Student: Which surface of the target does this binder cover? The target is a nucleotidyltransferase from unclassified Planctomycetota, possibly just one domain of it.

Target sequence: MGNTRKNRVSKIQKDIKAEPIVRKLQLHRRQIKKLGVKQLGLFGSAARGNMRKNSDVDVVVKFDKTTYRRYLSLKTLLEDILGRDVDLLTMPSVRGRLKEQVMKDYINVSTY

Starting minibinder, 81 residues long: SVEEVEAYLVRLIRRAAARLLERQEREGLTEDEILEILIRIDREIERYLRREGLGSDDVRRLRRKNERLLERIFIRLERRR

The predicted pose of the binder on its target:
Amino acid sequence: MGNTRKNRVSKIQKDIKAEPIVRKLQLHRRQIKKLGVKQLGLFGSAARGNMRKNSDVDVVVKFDKTTYRRYLSLKTLLEDILGRDVDLLTMPSVRGRLKEQVMKDYINVSTY
Amino acid sequence: SVEEVEAYLVRLIRRAAARLLERQEREGLTEDEILEILIRIDREIERYLRREGLGSDDVRRLRRKNERLLERIFIRLERRR
């Protein structure tokens, strides 16, 4: 497939190392949206593209309304999609030094 | 054994639930505070299960059981806010 040049160029320039994870998550956006997700992002080694073989994928989420059921459902869905354990944070929990760590490598996967 | 691990986790979760209900009654926890505490408990349980060396099917079954218990605790606390 020749691809959408605008989207591909933007992703290649910024997100080359994270593209497989980002693409997998974007292919399942309908399921993710049904869980009330407004924004989904990667951070940490997954965003940098230097994950160890058995590393968790670091993900941060913003829900329209946060509930534990939605948190667990999303965590399970992401692990099923990626075939790896996911370390899922909610946006409100990202404060102080953690915010600096998250935003340092942050890659926006999708806005819903 | 799997049965011993399962019994331990049920006791752990029930004890955490009792403390959270007491704290909610005393202080009135926000939704975000409740969620943060439950996520912390969930991560502690995952660490424990990884140390116990159980088979993958047993780990998966216990994870799902514990997640259901924690979800019930959250719903109960949410109703009391």
């Amino acid at each position: 497939m020749g691809n959408t040049r605008k989207n591909r160029v933007s992703k290649i320039q910024k997100d080359i190392k994270a593209e497989p994870i980002v693409r997998k998550l974007q292919l399942h956006r309908r399921q993710i949206k049904k869980l009330g997700v407004k924004q989904l992002g990667l951070f940490g080694s997954a965003a940098r593209g230097n994950m160890r073989k058995n590393s968790d994928v670091d993900v941060v989420v913003k829900f329209d309304k946060t509930t534990y059921r939605r948190y667990l459902s999303l965590k399970t869905l992401l692990e099923d999609i990626l075939g790896r354990d996911v370390d899922l944070l909610t946006m409100p929990s990202v404060r102080g030094r953690l915010k600096e760590q998250v935003m340092k490598d942050y890659i926006n996967v999708s806005t819903y | 054994s799997v049965e011993e691990v399962e019994a331990y986790l049920v006791r752990l979760i029930r004890r955490a639930a009792a403390r959270l209900l007491e704290r909610q009654e005393r202080e009135g926890l926000t939704e975000d505070e409740i969620l943060e505490i439950l996520i912390r408990i969930d991560r502690e349980i995952e660490r424990y299960l990884r140390r116990e060396g159980l088979g993958s099917d047993d780990v998966r079954r216990l994870r799902r059981k514990n997640e259901r218990l924690l979800e019930r605790i959250f719903i109960r606390l949410e109703r009391r806010r």

Tutor: It covers the target's helical residues Tyr68, Arg69, Tyr71 and Leu72, along with loop residues such as Thr66 and Arg95. The binder's second and third helices lay nonpolar side chains against this patch, with salt bridges around them. Every structure and every effect on binding here comes from a prediction model's assessment, not from measurement.

Student: Call the best design so far the parent. What does the binder edit Glu31Gln do?

Tutor: Predicted binding is about the same, so the parent stays. Glu31, on the second helix, only grazes target Lys65. The neutral glutamine brushes target Lys65 and Thr66 without forming a firm contact.

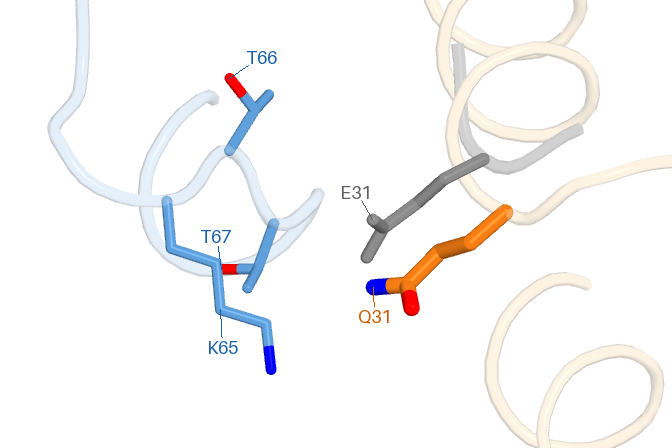
Glu31Gln near target Lys65, Thr66 and Thr67, with the old side chain gray, the new one orange and target residues blue. Here and below, any dashes link polar atoms that lie close in one sampled model; a bond that most other predictions lack is treated as absent in the text.

Student: And Leu35Phe?

Tutor: It is expected to hurt, and is dropped. Leu35, on the second helix, rests against target Thr66 and Tyr68. With phenylalanine the binder has no reliable placement, perhaps because the ring is too bulky.

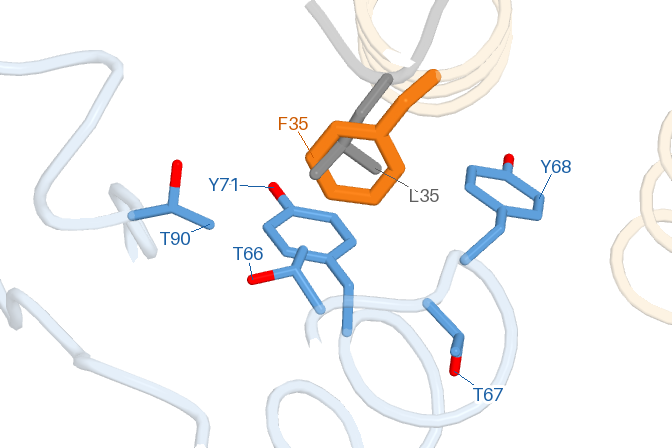
Leu35Phe among target Thr66, Tyr68 and Tyr71.

Student: What about Glu31Asp?

Tutor: Predicted binding is stronger, and this becomes the parent. Aspartate turns the glancing contact with target Lys65 into a salt bridge, so the shorter side chain seems to place its charge better. Binder Asp32 also gains a hydrogen bond to target Thr66 and contact with Pro92, and binder Leu35 reaches target Tyr71, although salt bridges to target Asp56 and Glu79 disappear.

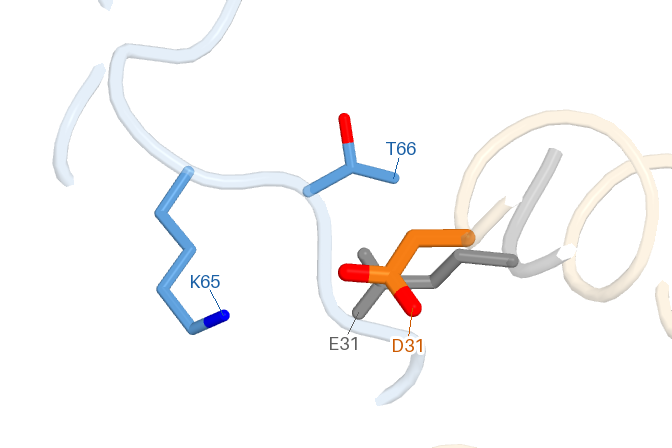
Glu31Asp beside target Lys65 and Thr66.

Student: How does Phe74Asp fare?

Tutor: It is expected to help, and is carried forward. Phe74, on the third helix, lies against target Thr67 and Tyr68. Aspartate still touches Tyr68 and adds a hydrogen bond to its backbone, which probably outweighs losing the ring.

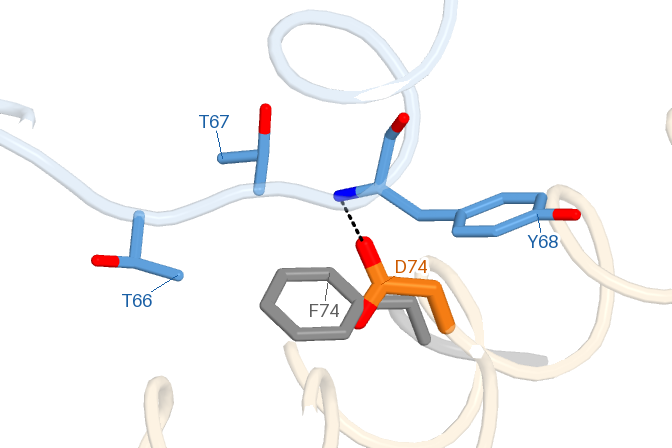
Phe74Asp with target Thr66, Thr67 and Tyr68.

Student: What happens with Asp42Gln?

Tutor: Predicted binding is weaker, so Asp42 stays. This second-helix aspartate hardly reaches target Tyr68, whereas glutamine hydrogen bonds to it and touches target Leu72. But the binder shifts, and among other changes its Asp32 leaves target Thr66 and Pro92 and its Leu35 leaves target Tyr71. The new contacts apparently do not repay those losses.

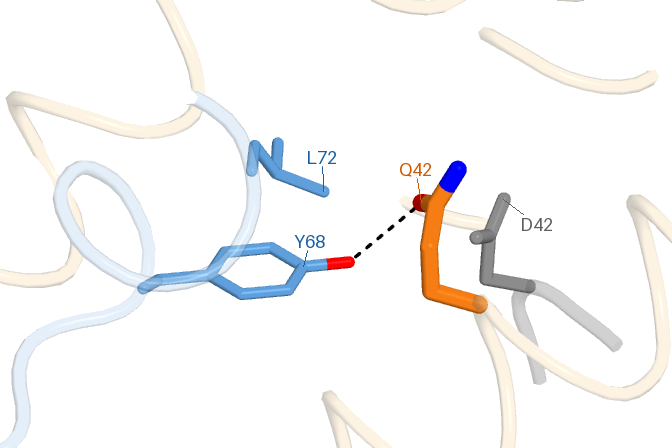
Asp42Gln next to target Tyr68 and Leu72.

Student: And Leu38Asp?

Tutor: That is expected to hurt badly. Leu38, on the second helix, sits against target Tyr68, and with aspartate no dependable complex emerges. Putting a charge where leucine covers the ring is the likely cost.

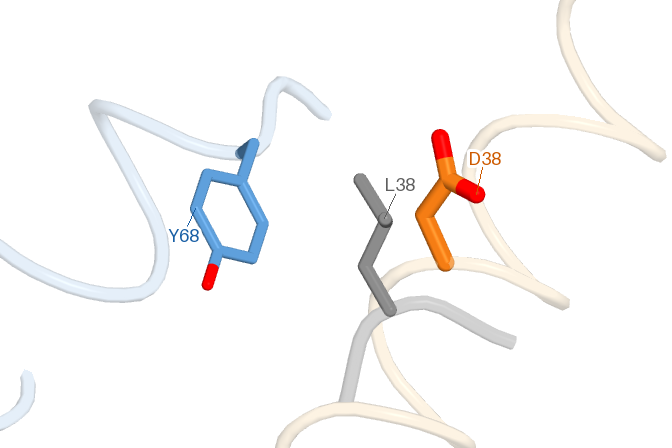
Leu38Asp beside target Tyr68.

Student: What does Asp32Met do?

Tutor: Predicted binding is far weaker. Asp32, on the second helix, hydrogen bonds to target Thr66 and touches Pro92. Methionine touches both but loses the bond, and the binder's contacts with target Ser93 and, through Leu35, Tyr71 go too. Salt bridges to target Asp56 and Glu79 return without making up the difference.

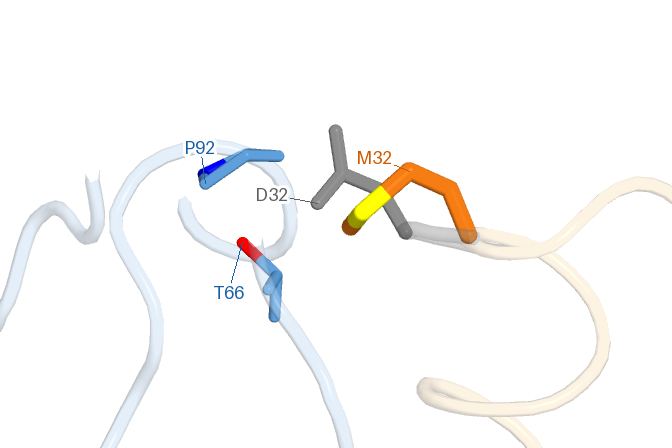
Asp32Met with target Thr66 and Pro92.

Student: How about Leu38Pro?

Tutor: It is expected to hurt, though less than aspartate there. Proline keeps the contact with target Tyr68, but tends to distort helices. That may be why binder Asp32 and Leu35 lose hold of target Thr66 while binder Glu36 picks up target Thr90 and Pro92.

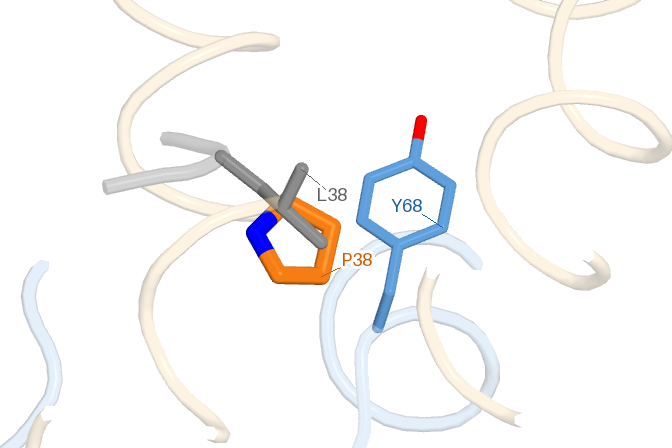
Leu38Pro next to target Tyr68.

Student: And Asp32Leu?

Tutor: Predicted binding is much weaker than the parent's. Leucine still touches target Pro92, but its side chain cannot hydrogen bond to Thr66. Despite some gains elsewhere, binder Asp74 also loses its bond to the backbone of target Tyr68. As with methionine, nonpolar contact seems a poor substitute here.

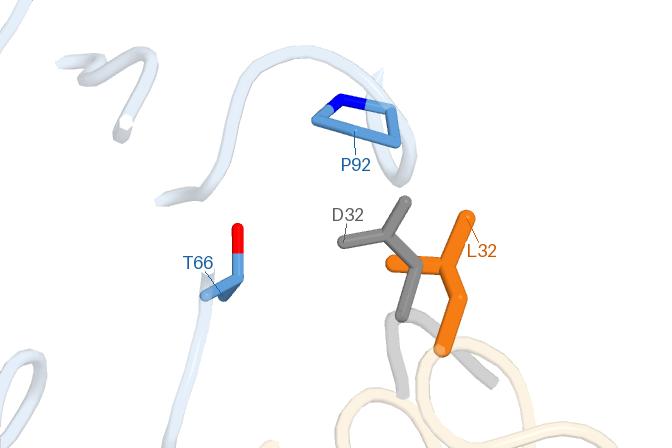
Asp32Leu near target Thr66 and Pro92.

Student: What comes of Arg50Tyr?

Tutor: This edit is expected to hurt a great deal. Neither the parent's arginine nor the tyrosine makes a lasting target contact from this second-helix position, so the contacts do not explain the result.

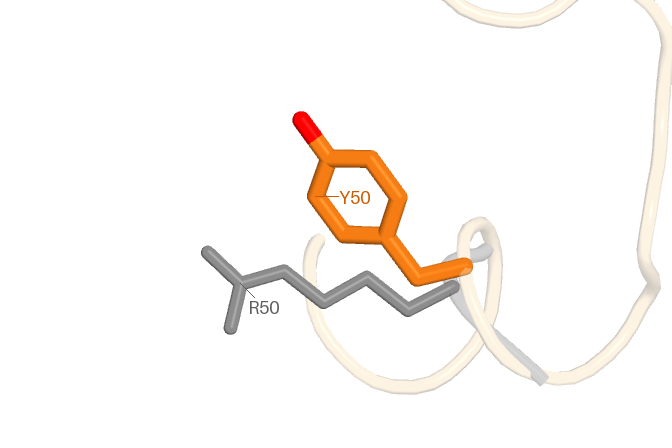
Arg50Tyr with the old binder laid onto the new pose and no target residue near enough to draw.

Student: What about Asp32Glu?

Tutor: Predicted binding is weaker, and the parent stands. Glutamate preserves the charge and the contact with target Pro92, yet loses the hydrogen bond to Thr66. All three replacements lose that bond, suggesting that aspartate's length matters as well as its chemistry.

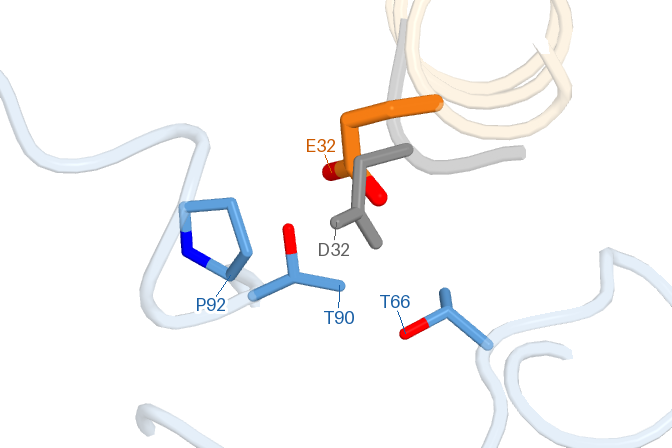
Asp32Glu with target Thr66, Thr90 and Pro92.

Student: How does the Ile39Leu trial go?

Tutor: The edit is expected to help, and joins the parent. Ile39, on the second helix, touches only target Tyr71 at this stage, while leucine spans Tyr68 and Tyr71. Branching farther from the backbone probably lets it meet both rings. Binder Asp32 also settles against target Thr66, while binder Arg43 loses its salt bridge to target Asp87.

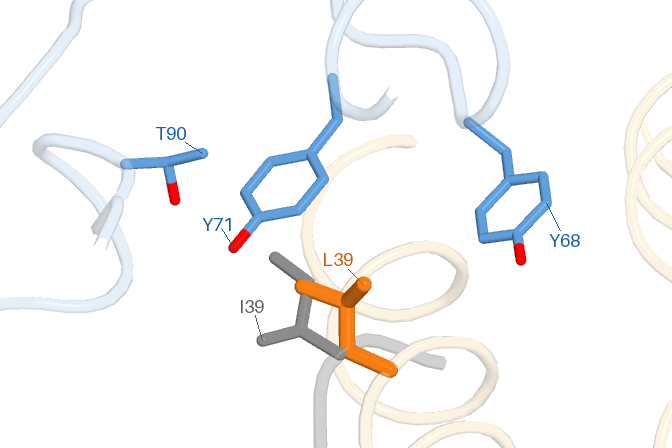
Ile39Leu among target Tyr68, Tyr71 and Thr90.

Student: And Leu39Glu?

Tutor: Predicted binding is far weaker. Leucine's contact with both target tyrosines gives way to a complex that cannot be modelled with confidence. A carboxylate is presumably costly to bury against those rings.

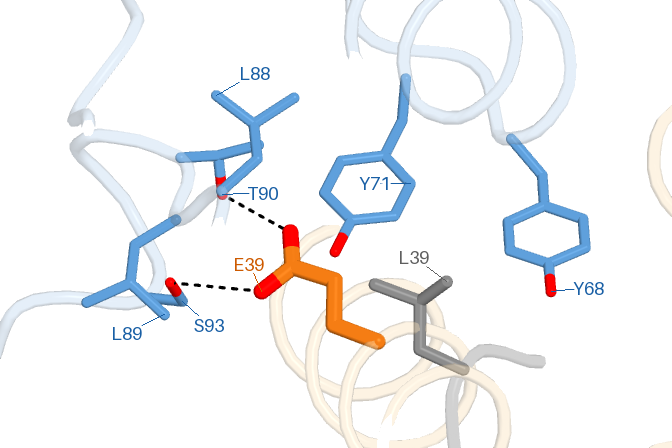
Leu39Glu with target Tyr68, Tyr71, Leu88 and their neighbours.

Student: What does Ile75Glu do?

Tutor: It is expected to hurt severely. Ile75, on the third helix, has no consistent target contact, yet with glutamate the binder's placement becomes uncertain. The contacts offer no reason, though isoleucine might support the binder's own fold.

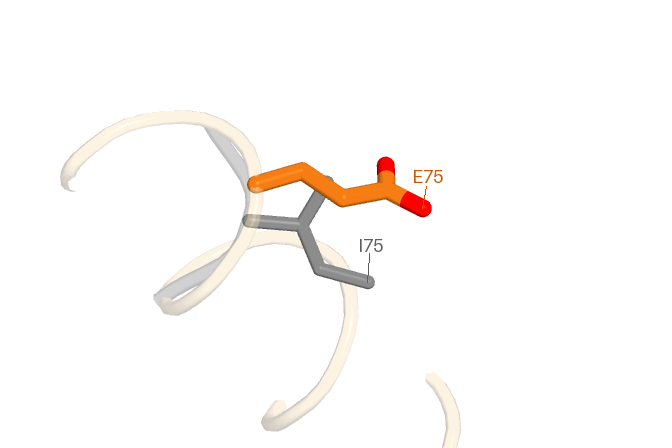
Ile75Glu, with no target residue close enough to draw.

Student: How about Leu70Glu?

Tutor: Much weaker binding is predicted. Leu70 leans on target Tyr68 from the third helix, and the glutamate variant finds no convincing fit. As at binder positions 38 and 39, a charge seems unable to replace leucine against this ring.

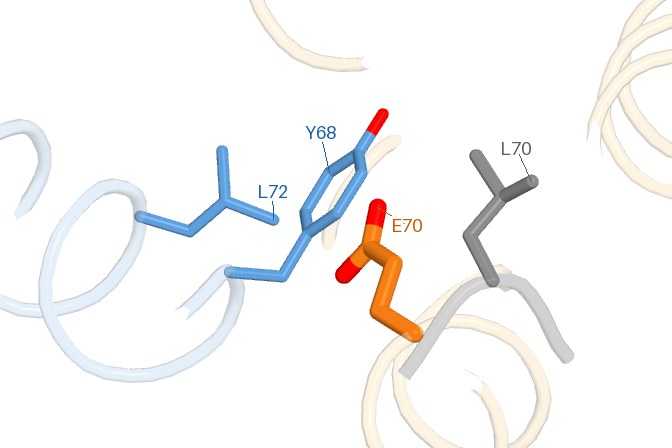
Leu70Glu beside target Tyr68 and Leu72.

Student: And Leu39Val?

Tutor: It is expected to hurt, so leucine remains. Valine keeps target Tyr71 but loses Tyr68, fitting the idea that this position needs leucine's reach. Binder Arg43 gains polar contacts with target Asp87 and Leu88, but binder Asp31 and Asp32 sit less snugly against target Thr66.

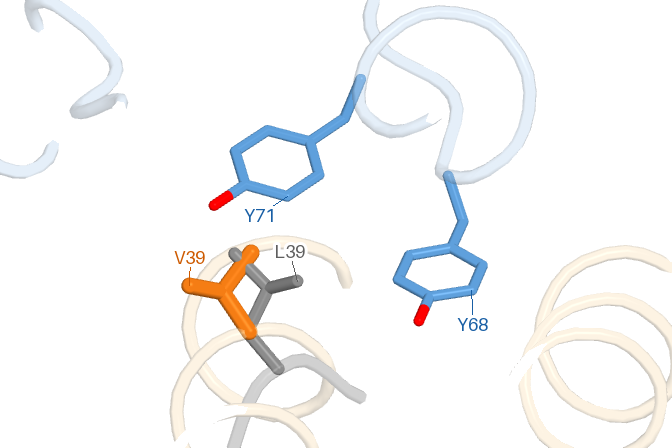
Leu39Val with target Tyr68 and Tyr71.

Student: What happens with Glu67Tyr?

Tutor: Predicted binding is far weaker. Binder Glu67, on the third helix, lies against target Leu72, and with tyrosine there is no trustworthy placement. The ring may be too large for that space.

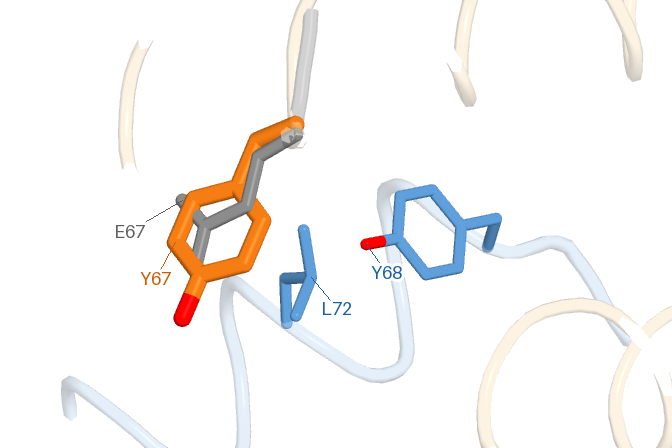
Glu67Tyr near target Tyr68 and Leu72, with the variant laid onto the earlier design's pose.

Student: Which design is best overall?

Tutor: The one carrying Glu31Asp + Ile39Leu + Phe74Asp, whose predicted binding is far stronger than the starting design's and whose interface is modelled with confidence.

Its sequence is: SVEEVEAYLVRLIRRAAARLLERQEREGLTDDEILEILLRIDREIERYLRREGLGSDDVRRLRRKNERLLERIDIRLERRR

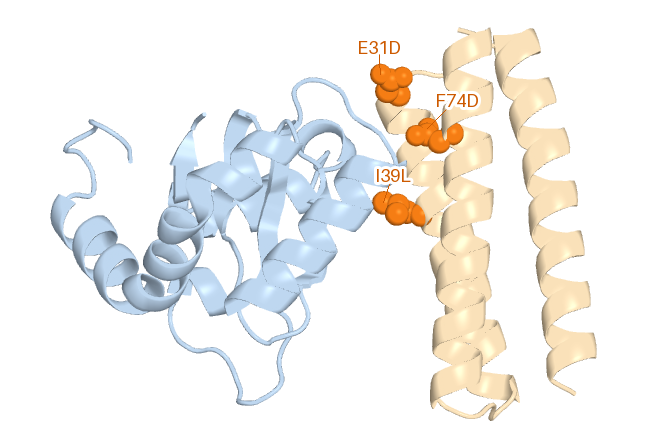
The whole final complex, with the target pale blue, the binder pale orange and the side chains from Glu31Asp + Ile39Leu + Phe74Asp as orange spheres.

Student: So what does this target want from a binder?

Tutor: The predictions favor leucines at binder positions 35, 38, 39 and 70 surrounding target Tyr68, with Leu35 and Leu39 also reaching target Tyr71. Around them they favor short acidic side chains on the binder: Asp31 pairs with target Lys65, Asp32 hydrogen bonds to target Thr66, and Asp42 and Asp74 both end up hydrogen bonded to target Tyr68, the latter to its backbone. Binder Glu36, Glu71 and Glu78 add salt bridges to target Arg95, Arg69 and Lys65 respectively, though no trial tests them.

In the binder, the predictions disfavor acids at 38, 39 and 70, proline at 38, valine at 39, aromatic rings at 35 and 67, and longer side chains at 32 and 42. They also favor keeping Arg50 and Ile75, although neither steadily touches the target. Extra outlying salt bridges seem a poor trade for a close fit around target Thr66, Tyr68 and Tyr71.